Side-chain swaps in a minibinder for a SUKH-4 immunity protein

The target is a SUKH-4 immunity protein from an Actinomycetes toxin-antitoxin system.

Target sequence: MLTARTLAEAQVYVSLTTASDTPVPATRPAPIEPGANLIDGEDGWTLTSTAGDIAIAYASERAARFIDSRFGLGVSELIDAAQWAVVAATYARLALEADMAYRGHPEEDRDAVELSWEFAVDAVVEALKFLPDDADEVPDVAVWSEFGQRARAENPHLLTRAKLYDDLEYYQGTLEDFRAIYGEPS

Starting binder: MSIFRKLRPFKEAMRKLARDRGVKNEEDLEELVDEMYEIVKDDMPEFDEEDVKDMLLLGFEIIVNKVLKR

Here is the predicted structure of the unmutated complex.
Amino acid sequence: MLTARTLAEAQVYVSLTTASDTPVPATRPAPIEPGANLIDGEDGWTLTSTAGDIAIAYASERAARFIDSRFGLGVSELIDAAQWAVVAATYARLALEADMAYRGHPEEDRDAVELSWEFAVDAVVEALKFLPDDADEVPDVAVWSEFGQRARAENPHLLTRAKLYDDLEYYQGTLEDFRAIYGEPS
Amino acid sequence: MSIFRKLRPFKEAMRKLARDRGVKNEEDLEELVDEMYEIVKDDMPEFDEEDVKDMLLLGFEIIVNKVLKR
């Protein structure tokens, strides 16, 4: 049985393994994919799906929440660095589309824009956890999936320090700009 | 620095231009991109023209398909 640090991480894994190249889970509400089931246990959830069963300890979910880490405390053992970078770019594209469509009217879904940028930020932060402080790029051992290896081969700069920090600045800065223009939610 | 962060203040101008001109085909989009580039280029001297136009094209495609269509 696989183990995820959070339910959010488990849902990203299911999306990566049951869909083709670019789908990511919805940001709100955190829905269970059709055909998947979330089972409450005494010490944690089990997320069942066609991708297999994934265990999520309640203690691990609470630890992540305490430090405000969406996908989990520590370095992912489930999703590799290149997969996280692609997930981040996918959320950023969805965020860009929602942001461009957003006009600031009261009936519009402000949270969908903010959450999509937040998810992009949080995913690139997960990729950055694989980058050693003294390295210019993520090491090969941190890209173990076939999907991740193809993504890096197609974009040799995907996991460089420069690219990952540029992505972080872009996603975080765009979110900050959005909040400055439309104000903080109450 | 991200091109989109520099273009965000022009989002309403882009929306108005697309609405006023109407868009029926790809050539109409290219005309909007060229015109909008002339409006923004002095605020974005650090970016290559082609890179700015690529982001403008994406922005206009989103506006046409997701905002003006409803």

Every structure and binding effect described here is a computed prediction, and nothing has been measured.

Round 1. We begin with R5H/K66R. The binder's Arg5 forms salt bridges with the target's Glu169 and Asp177, and its Lys66 pairs with target Glu97. The combination is computed to be unfavorable, so we keep the starting design. No reliable binding pose emerges. Histidine is shorter than arginine and mostly uncharged, so it may serve those acids poorly, but we cannot separate the swaps.

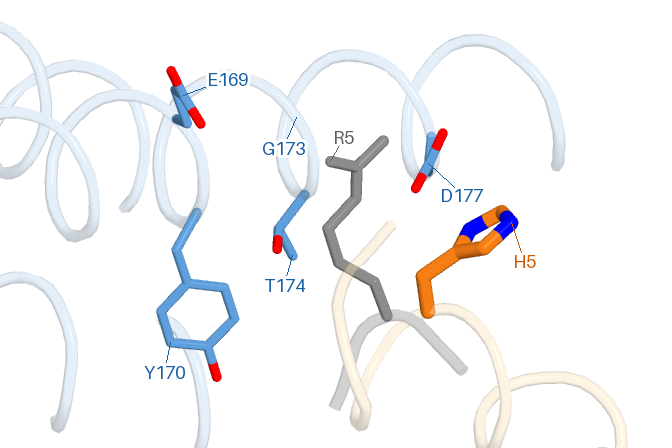
R5H near target Glu169, Gly173 and Asp177, with the old side chain gray, the new one orange and target residues blue. Only one of the repeated predictions is pictured each time, with dashes for its possible hydrogen bonds; only those that persist from model to model count as bonds in the text.

Round 2. Next is I62L, where the binder's isoleucine rests against target Glu97 and Met100. The modelled interface deteriorates, and isoleucine stays. Leucine reaches the same partners, but binder Ile63 loses target Met100 and binder Val67 loses target Ala101. Moving the side chain's branch point probably disturbs how this helix sits.

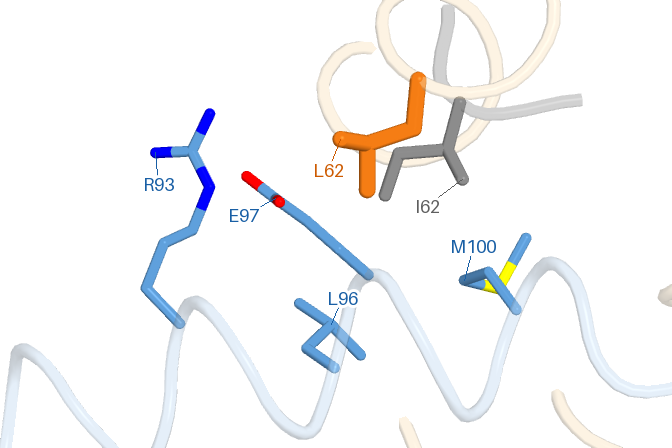
I62L beside target Leu96, Glu97 and Met100.

Round 3. Now take R8A/K11Q. Both binder residues form salt bridges with target Asp99. Arg8 also packs against the target's Phe178 and Ile181, while Lys11 hydrogen-bonds to its Tyr182 and the backbone of Asp99 and Tyr102. This variant underperforms badly in silico and is dropped. Its placement on the target is uncertain. Removing both charges and much of the packing is the likely cause, though each swap's share is unknown.

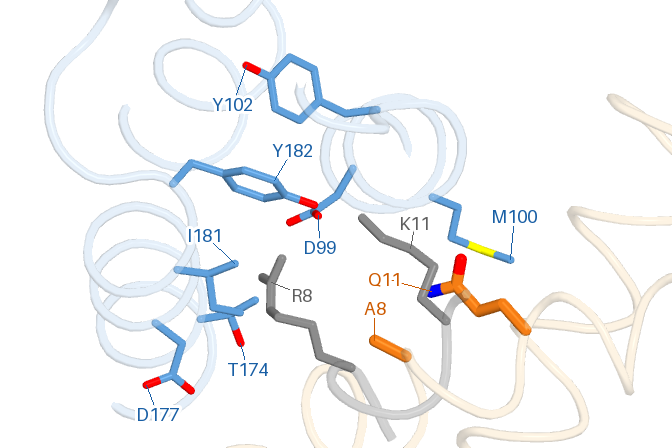
R8A/K11Q with target Asp99, Tyr102, Ile181 and Tyr182.

Round 4. With F4I/R8Y we change the binder's Arg8 again, along with Phe4, which lies against target Leu96, Asp99, Met100 and Thr174. The pair is computed to be favorable and becomes the best design so far. Ile4 touches the target's Leu96 and Tyr170. Tyr8 hydrogen-bonds to target Asp99 and packs against it, Thr174, Asp177, Phe178 and Ile181. A ring tipped with a hydroxyl plausibly suits this partly greasy, partly polar patch, although the credit belongs to both swaps together.

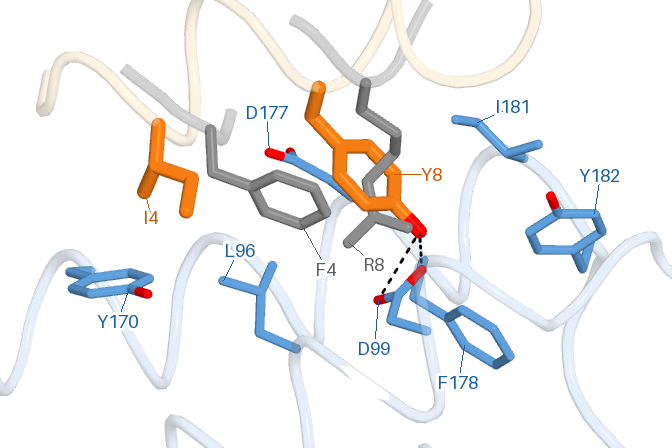
F4I/R8Y among target Leu96, Asp99, Tyr170, Phe178 and Ile181.

Round 5. In S2K/V33A, the binder's Ser2 only grazes target Glu169 and Tyr170, and its Val33 has no lasting contact with the target. The modelled interface deteriorates sharply, and neither swap is kept. Neither new residue holds on to the target. Binder Glu12 gains a salt bridge to target Arg103, but binder Arg5 loses its bridge to Glu169, which may be part of the cost.

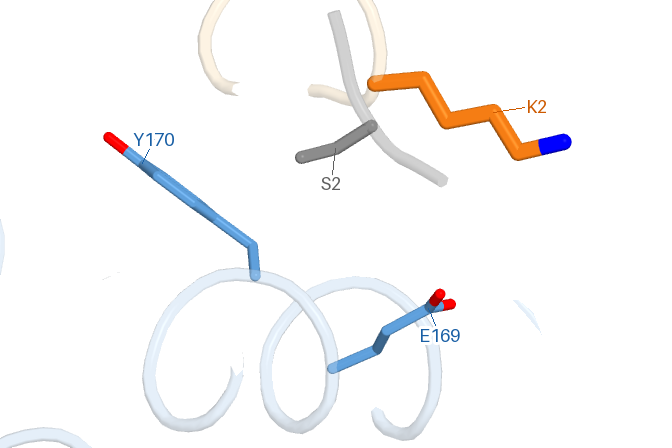
S2K near target Glu169 and Tyr170.

Round 6. L29I alters a leucine in the binder's third helix that makes no regular contact with the target. The computed outcome is essentially unchanged, so leucine remains. Isoleucine also stays off the interface, and a similar hydrophobic side chain is presumably tolerated there.

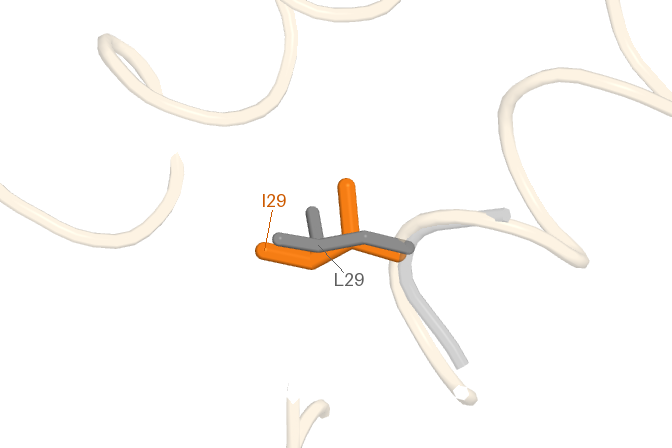
L29I, with no target residue close enough to be drawn.

Round 7. Consider R15I/E50Q/K66F. The binder's Arg15 hydrogen-bonds to the backbone of target Met100 and lies against Arg103, despite their like charges. Binder Glu50 has no stable partner on the target, and Lys66 at this stage packs against target Glu97. The set underperforms in silico and is discarded. Gln50 remains out of contact, Phe66 packs against Glu97, and Ile15 touches Arg103 but cannot make the backbone hydrogen bond. That loss may matter, though none of the swaps is isolated here.

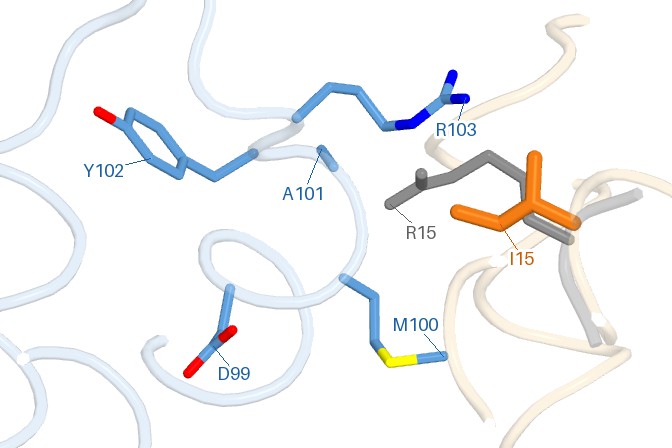
R15I next to target Met100 and Arg103.

Round 8. Here S2K comes alone, replacing the binder serine that brushes target Glu169 and Tyr170. It is computed to be unfavorable, and we keep serine. Lysine scarcely reaches Glu169, so a nearby opposite charge does not guarantee a salt bridge. The steeper fall in round 5 suggests that V33A added a cost, perhaps within the binder's fold.

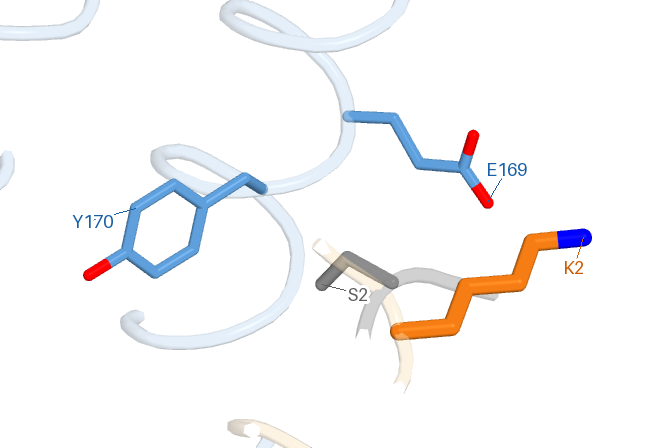
S2K alongside target Glu169 and Tyr170.

Round 9. We turn to I4M, where the binder's isoleucine contacts target Leu96 and Tyr170. Methionine outperforms it in silico and is carried forward. Met4 leans mainly on Tyr170, and binder Ser2 gains a backbone hydrogen bond to target Glu169. A flexible, unbranched side chain may let this end of the binder settle more comfortably.

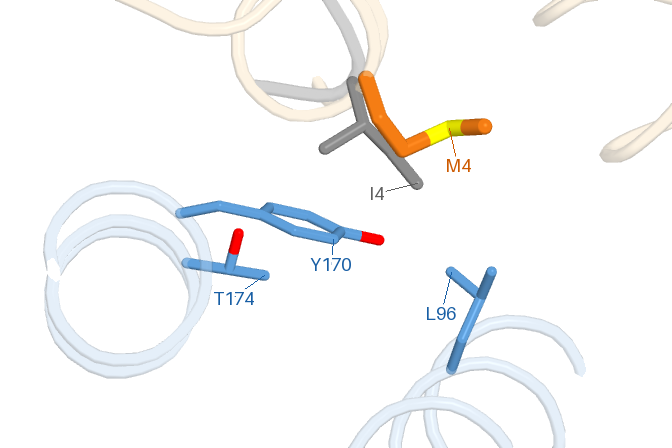
I4M with target Leu96, Tyr170 and Thr174.

Round 10. G59L puts a side chain on a binder glycine that is only just in touch with target Met100. The modelled interface improves, giving a new best design so far. Leu59 packs against target Leu96 and Met100. Binder Tyr8 now meets Met100 too, while Ile63 slips off it. Leucine probably fills a gap over this hydrophobic surface, and it generally supports a helix better than glycine does.

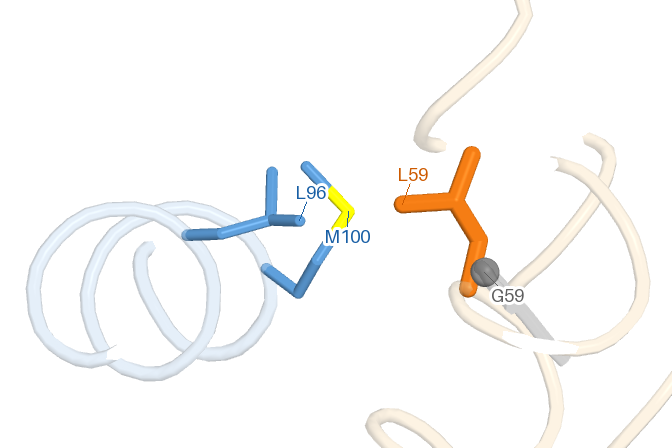
G59L facing target Leu96 and Met100.

Round 11. On to M55D/L59H/K66F. The binder's Met55 skims target Tyr170, Leu59 sits against Leu96 and Met100, and Lys66 rests on Glu97. Together the swaps are computed to be favorable, and all are kept. Asp55 makes no persistent target contact, His59 packs against Met100, and Phe66 lies on Glu97. Binder Ile63 regains Met100, while Tyr8 lets go of it. These contacts do not readily explain the gain. K66F also appeared in round 7, with the opposite outcome, so its own effect is unresolved.

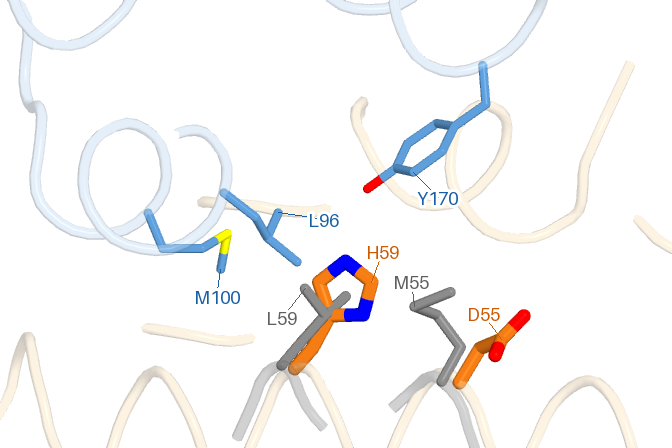
M55D/L59H near target Leu96, Met100 and Tyr170.

Round 12. The swaps are M1I/R5H/F66M. The binder's Met1 lightly touches target Glu169, Arg5 bridges Glu169 and Asp177, and Phe66 packs against Glu97. In silico, this variant underperforms by a wide margin, and we set it aside. Ile1 packs against Glu169 and Met66 against Glu97, while His5 makes hydrogen bonds in place of the salt bridges. As in round 1, losing arginine's charge is a reasonable suspect, but R5H again has company.

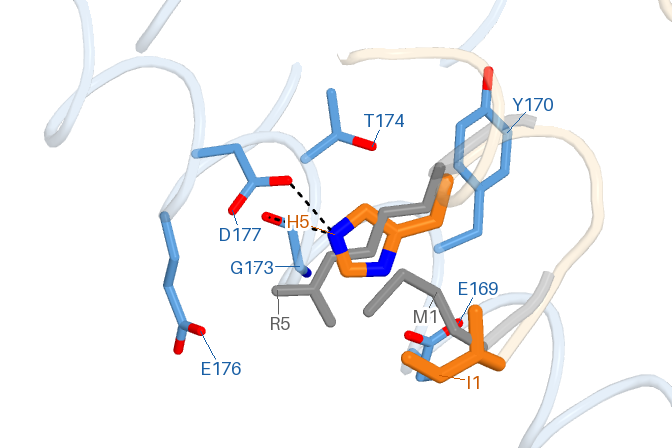
M1I/R5H with target Glu169, Tyr170, Gly173 and Asp177.

Round 13. R15F replaces only the binder arginine that bonds to the target's Met100 backbone and sits beside Arg103. The swap is computed to be strongly unfavorable, so arginine stays. Phenylalanine packs against Arg103 without the hydrogen bond, and binder Leu58 loses target Arg93. The bond appears to be worth more than relief from the like charge.

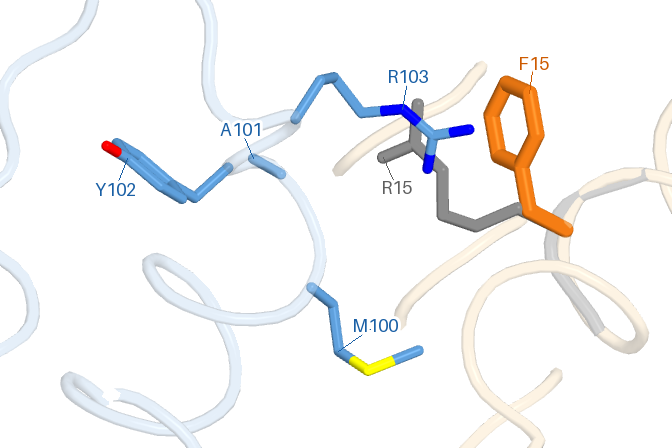
R15F beside target Met100 and Arg103.

Round 14. M4F restores the binder's original residue where methionine now rests on target Tyr170. The modelled interface deteriorates greatly, and methionine is retained. Phe4 touches target Leu96, Tyr170 and Thr174, yet binder Leu58 again leaves Arg93. The rigid ring may be too bulky in this setting, and wider contact need not mean a better fit.

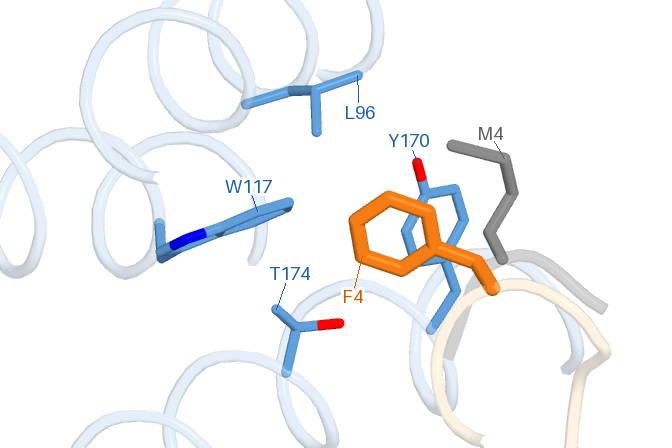
M4F among target Leu96, Trp117, Tyr170 and Thr174.

Round 15. R15M changes the binder's Arg15, with its hydrogen bond to target Met100 and its contact with Arg103. It underperforms in silico and is not adopted. Methionine hardly meets either residue, and binder Leu58 loses target Arg93. Like isoleucine and phenylalanine, it has no side-chain donor, which supports the inference that the backbone bond matters.

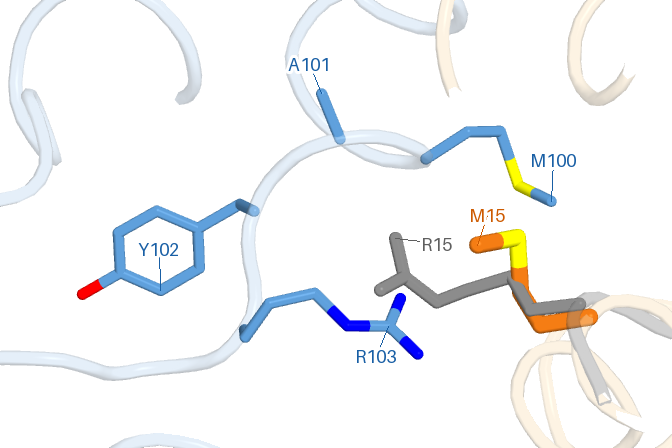
R15M near target Met100 and Arg103.

The best design overall comes from round 11 and differs from the start by F4M/R8Y/M55D/G59H/K66F. It far outperforms the starting binder in silico, and its interface is predicted with confidence.

Final binder: MSIMRKLYPFKEAMRKLARDRGVKNEEDLEELVDEMYEIVKDDMPEFDEEDVKDDLLLHFEIIVNFVLKR

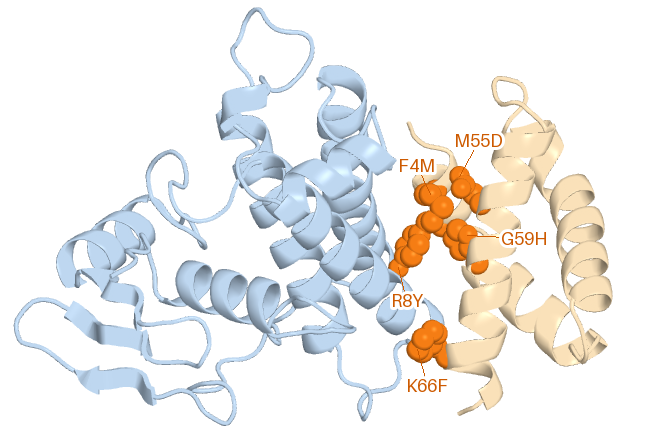
The whole final complex, with the target pale blue, the binder pale orange and side chains that differ from the start as orange spheres.

So what does this target want? The predictions favor a binder whose polar side chains reach specific partners: Arg5 for the target's Glu169 and Asp177, Lys11 for its Asp99, Tyr102 and Tyr182, and Arg15 for its Met100 backbone. The case is most direct for Arg15, since the others were only changed in combination. The favored designs also carry Tyr8, pairing a hydrogen bond to target Asp99 with packing against Phe178 and Ile181, and a flexible Met4 against target Tyr170.

Along the binder's fourth helix, the predictions favor close packing over the target's Leu96, Glu97, Met100 and Ala101. That means a side chain such as leucine or histidine at binder position 59 and isoleucine at 62, with Ile63, Phe66 and Val67 alongside and Leu58 reaching target Arg93. They weigh against lysine at binder position 2, a return to phenylalanine at 4, hydrophobic replacements at 15 and leucine at 62. More tentatively, they discourage histidine at 5 and stripping the charges from 8 and 11 together.